Mutational analysis of a minibinder against coenzyme A pyrophosphatase

The target was coenzyme A pyrophosphatase from Aeromonadales.

Target sequence: MTLLELETRIKLLPPTADPHLPDHAYPAAVLVPLLQAEQGLELVLTRRSRHLRQHPGQVSFPGGRADSTDSSLWHTALRESFEEIGLAPERCRQLARLRAQHTVSGFALTPFVGVIEGQPEFVLNPAEVEELFRVPLDYVLDLRHHHLFTLRRKGRWHRVVFIRWHGIWIWGITAAVIHQLARQIAR

Starting binder sequence: DELEKLERLEAIFDRILEITKENGLDPSKVVIEVDEDDEVYLVYNPGIDGDPSSPSSVTVVVK

Every structure and every verdict on binding came from computation, not measurement.

(1) The L17Q and I32N variant was predicted to bind worse than the starting design and was dropped. Binder L17, in the first helix, had rested against target H147 and W169. Binder I32, in the first strand, had touched target F149 and L151 and formed backbone hydrogen bonds with T150 and R152. The variant could not be placed reliably, perhaps because polar amides suited these largely nonpolar surfaces poorly.

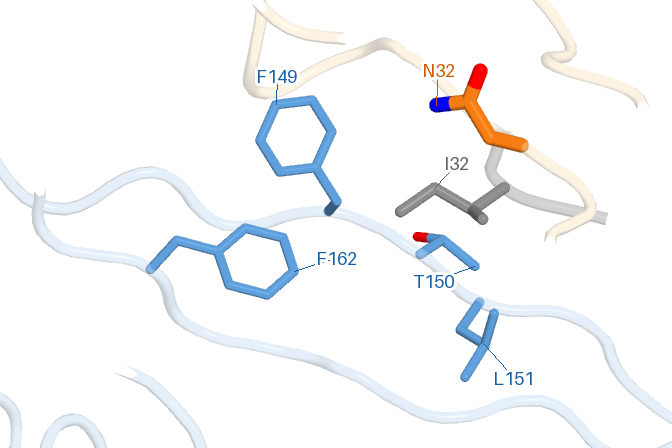
I32N laid onto the earlier design's pose, with the old side chain gray, the new one orange, and target F149, T150, L151 and F162 blue. These views use one predicted model apiece and draw its polar contacts as dashes; the text goes by what most predictions agree on, which may be fewer bonds.

(2) Relative to the starting design, the helix mutations L9M and F13L gave a better predicted binder, and both were kept. M9 preserved the contact with target W171, while L13 retained target F162 and W169 but no longer reached W171. A smaller residue near a flexible methionine may have fitted this aromatic patch more comfortably, although neither mutation was tested alone.

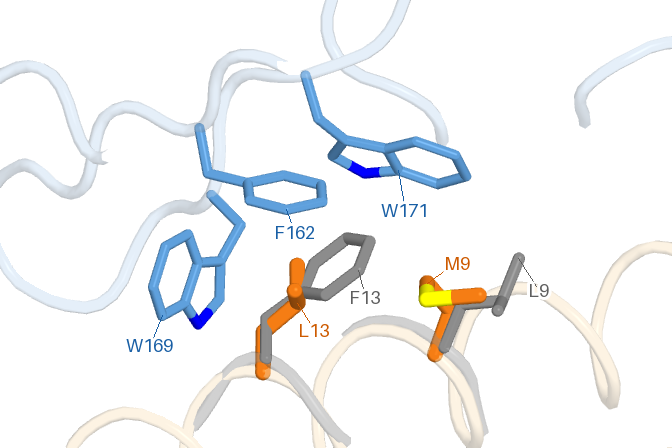
F13L and L9M beside target F162, W169 and W171.

(3) The predicted effect of E2L and I32T, judged against the best design so far, was a large reduction in binding, and they were discarded. Binder E2 had touched target P56, and I32 had lain against target F149 and L151. No dependable binding mode emerged. As in design 1, a polar residue at position 32 was a plausible but unproven cause.

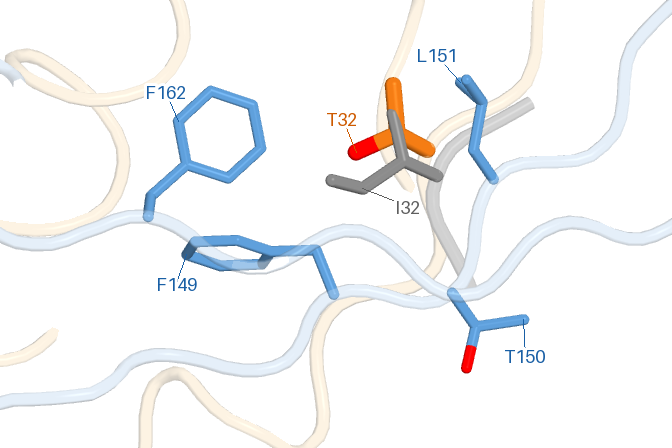
I32T beside target F149, T150, L151 and F162.

(4) L3V, L6F and E10D seemed to diminish modelled affinity and were not retained. The shorter V3 lost target R50, and F6 kept target G57 but exchanged Q58 and W171 for R47. D10 still met target W169, while binder loop residue P27 left target F149. Together, the three mutations may have altered how the helix sat.

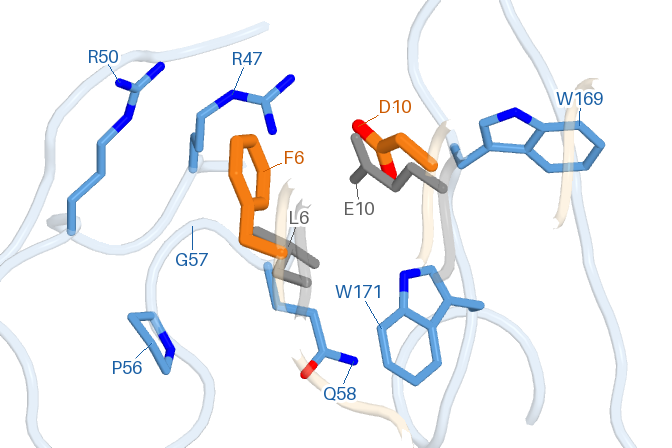
L6F and E10D with target R47, G57, Q58, W169 and W171.

(5) The E2N and L13F variant was computed to bind worse than design 2 and was set aside. N2 kept target P56 and added a hydrogen bond to the backbone of target R53, while F13 regained target W171. These added contacts did not explain the decline, though it agreed with design 2 in suggesting that leucine suited position 13 better than phenylalanine.

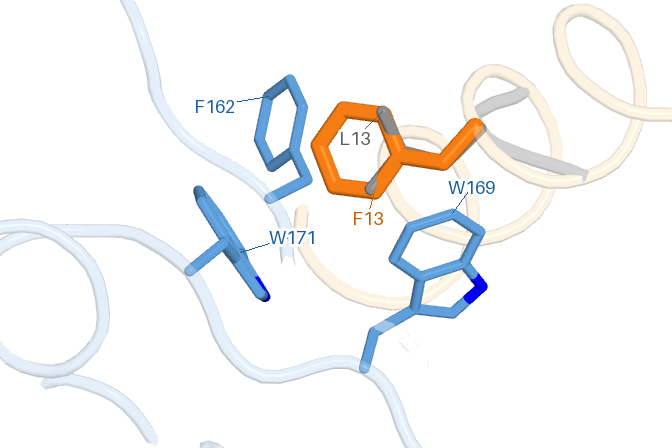
L13F against target F162, W169 and W171.

(6) Compared with the best design so far, L6E, E10D and L17F made a poorer predicted binder, which was rejected. L6 had nestled against target G57, Q58 and W171, E10 against W169, and L17 against H147 and W169. The new complex was too uncertain to interpret, but partly burying a charge at position 6 could have been costly.

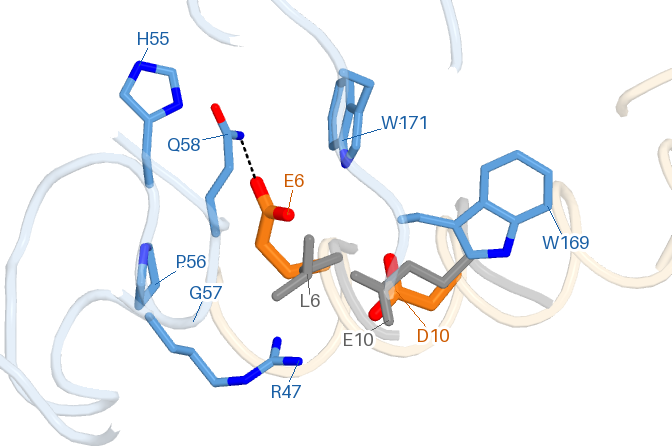
L6E and E10D near target G57, Q58, W169 and W171.

(7) The computed effect of L3I, L6K and M9Q was a large loss of binding, so design 2 remained the base. L3 had touched target R50, and both L6 and M9 had lain against target W171. The variant found no trustworthy placement. Making both of these tryptophan partners polar probably weakened hydrophobic packing around its ring.

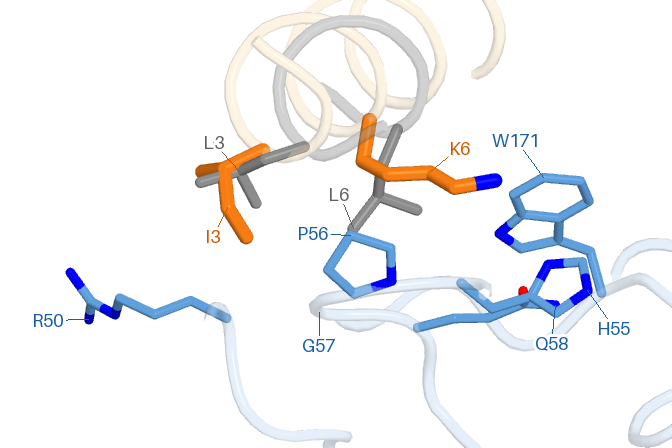
L6K and L3I near target R50, P56, G57, Q58 and W171.

(8) L13M, D14E and V34I appeared to leave predicted affinity about the same and were not carried forward. M13 added target W171, and I34 added target L151 while keeping its backbone bond to R152. E14 preserved the salt bridge to target R164 but lost the hydrogen bond to W169, and binder P27 parted from target F149. Gains and losses may have cancelled.

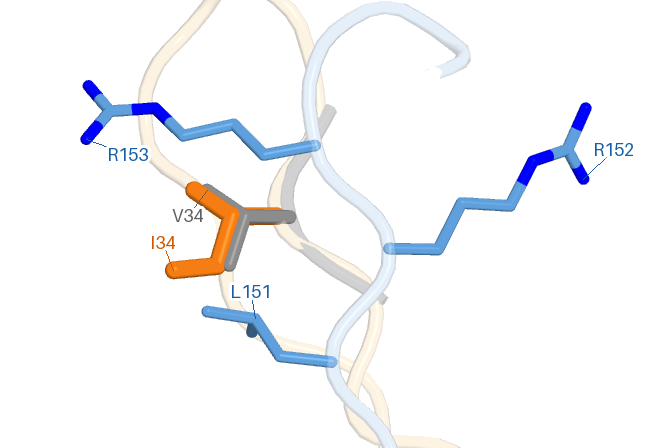
V34I alongside target L151, R152 and R153.

(9) The M9L, D14F and I16Y variant was predicted to bind far worse and was dropped. M9 had contacted target W171, I16 had contacted target F149, and D14 had made a salt bridge to target R164 and a hydrogen bond to W169. No reliable pose was obtained. Phenylalanine could supply neither polar interaction, which offered one possible explanation.

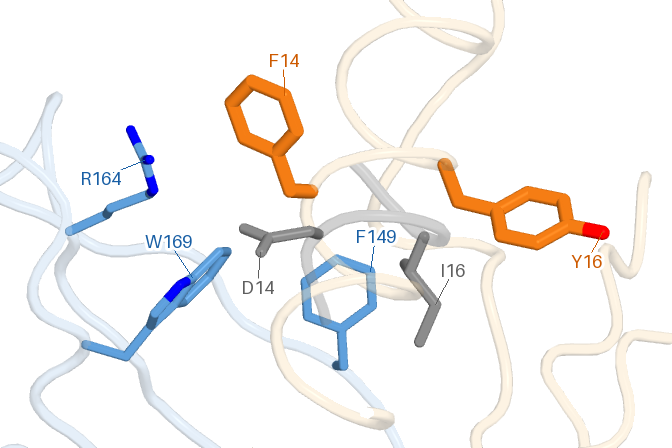
D14F and I16Y with target F149, R164 and W169.

(10) Relative to design 2, E10D and E33F yielded a poorer binder in the prediction, and neither was kept. F33 still lay against target R152 but could not form the glutamate's salt bridge. D10 stayed on target W169, and binder P27 lost target F149. The missing charge pair may have mattered, although every design containing E10D had also fared worse.

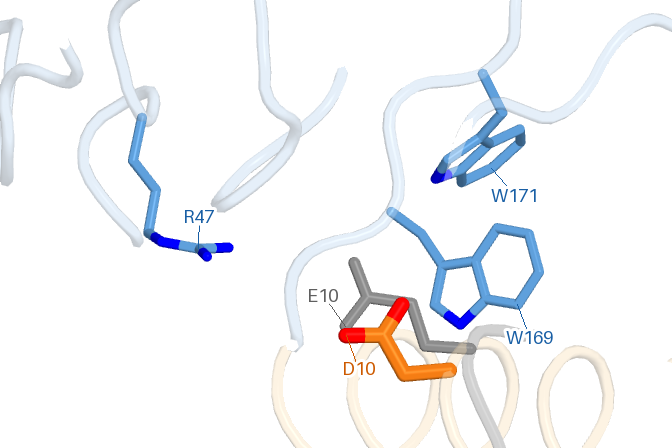
E10D among target R47, W169 and W171.

(11) The modelled effect of M9F and T20V on binding was a large improvement, making this the best design so far. F9 reached target L151 and F162 as well as W171. V20 settled on target F149, whereas the threonine had made no lasting contact, and binder I16 left F149. Binder E10 gained hydrogen bonds to target W169, through backbone, and W171, while binder V30 gained a backbone bond to target T150. Together, the mutations apparently covered the hydrophobic surface more fully and extended the strand pairing.

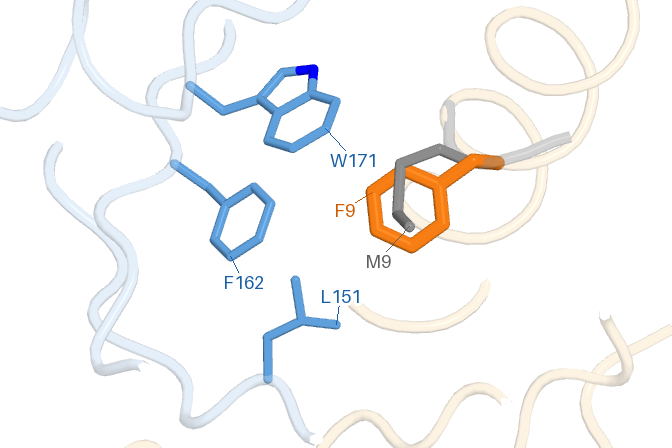
M9F beside target L151, F162 and W171.

(12) V30T, V31I and G47D seemed to diminish computed affinity sharply and were discarded. T30 still touched target F149 but lost the backbone bond to T150. I31 kept target T150 and W157, and loop position 47 still had no stable target contact. Binder D14 gained packing against target W169, but binder F9 lost target L151, and binder E10 its hydrogen bond to target W171. A loosened strand may have unsettled the helix.

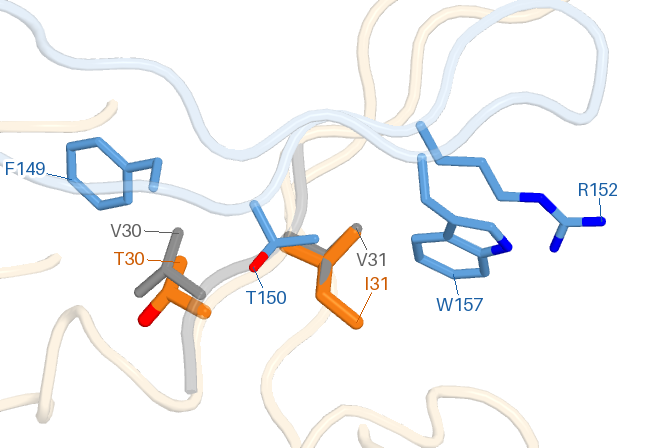
V31I and V30T alongside target F149, T150, R152 and W157.

(13) The D14W and V31W variant was expected to bind far worse than design 11 and was rejected. W14 lay against target R164 and W169 without the aspartate's salt bridge or hydrogen bond, while W31 kept target T150 and W157. Binder I16 and L17 replaced P27 on target F149, binder F9 lost target L151, and binder V30 lost its backbone bond to target T150. As in design 9, aromatic bulk seemed a poor substitute for an acid at position 14.

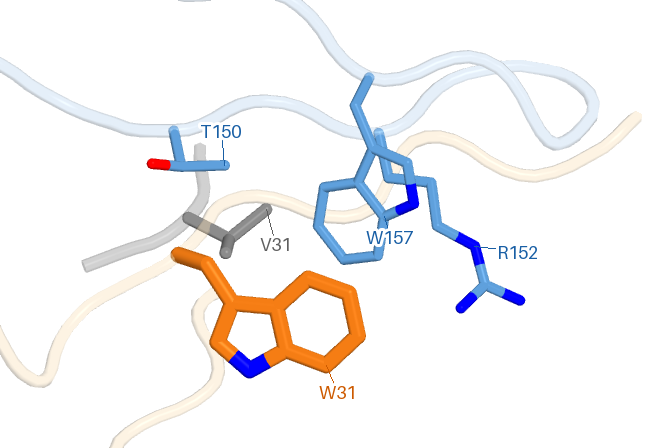
V31W next to target T150, R152 and W157.

(14) Against the best design so far, A11R, E33D and D51E made a better predicted binder, and all were kept. D33 maintained the packing and salt bridge with target R152. Helix position 11 and loop position 51 had no persistent target contact before or after. Binder L3 and F9 lost their packing against target P56 and F162, respectively, so the contacts did not account for the gain.

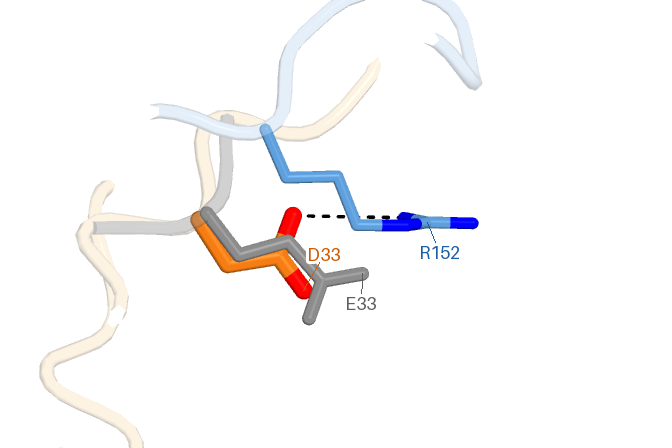
E33D beside target R152.

(15) The predicted effect of L3K and E10S, judged against design 14, was a large reduction in binding, and both were dropped. L3 had only grazed the target, whereas K3 brought a positive charge close to target R50. S10 merely brushed target W169 and lost the hydrogen bonds to W169 and W171, while binder L6 also left target W171. Repulsion and lost hydrogen bonding may both have contributed.

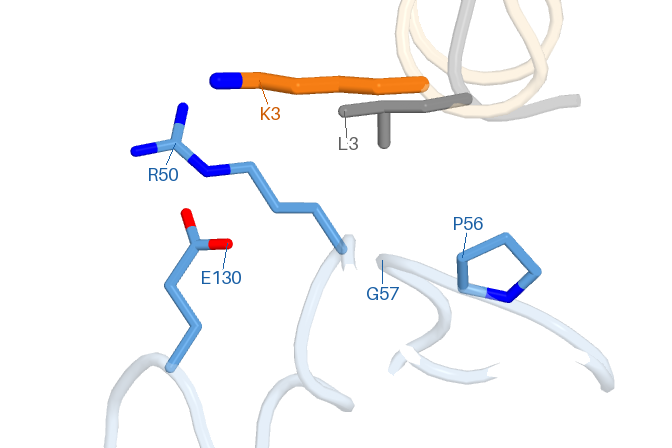
L3K near target R50, P56, G57 and E130.

Design 14 was the best overall and was predicted, with a confidently modelled interface, to bind far better than the start. It differed from the starting sequence by L9F, A11R, F13L, T20V, E33D and D51E.

Final binder sequence: DELEKLERFERILDRILEIVKENGLDPSKVVIDVDEDDEVYLVYNPGIDGEPSSPSSVTVVVK

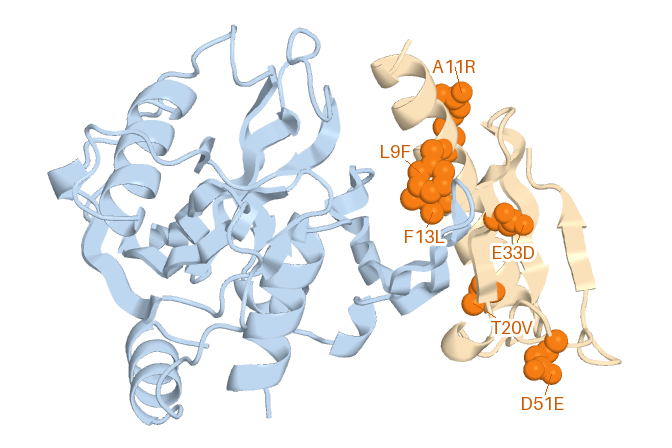
The whole final complex, with the target pale blue, the binder pale orange, and side chains that differ from the start as orange spheres.

The predictions favored a helix presenting nonpolar side chains to the target's aromatic surface. Binder L6 and F9 met target W171, binder L13 met target F162 and W169, binder L17 met target H147 and W169, and binder V20 and nearby loop residue P27 met target F149. They also favored a binder strand spanning residues 30 to 34, paired through its backbone with target T150 and R152 and carrying nonpolar, branched side chains at 30, 31, 32 and 34. Acids completed the interface: E10 hydrogen-bonded to target W169 and W171, while D14 and D33 formed salt bridges with target R164 and R152, respectively.

The predictions disfavored designs with polar residues at binder positions 9, 17, 30 or 32, a charge or phenylalanine at 6, a shorter side chain at 10, aromatics replacing the acids at 14 or 33, or lysine at 3 beside target R50. Because mutations always came in groups, each of these single-position preferences remained an inference.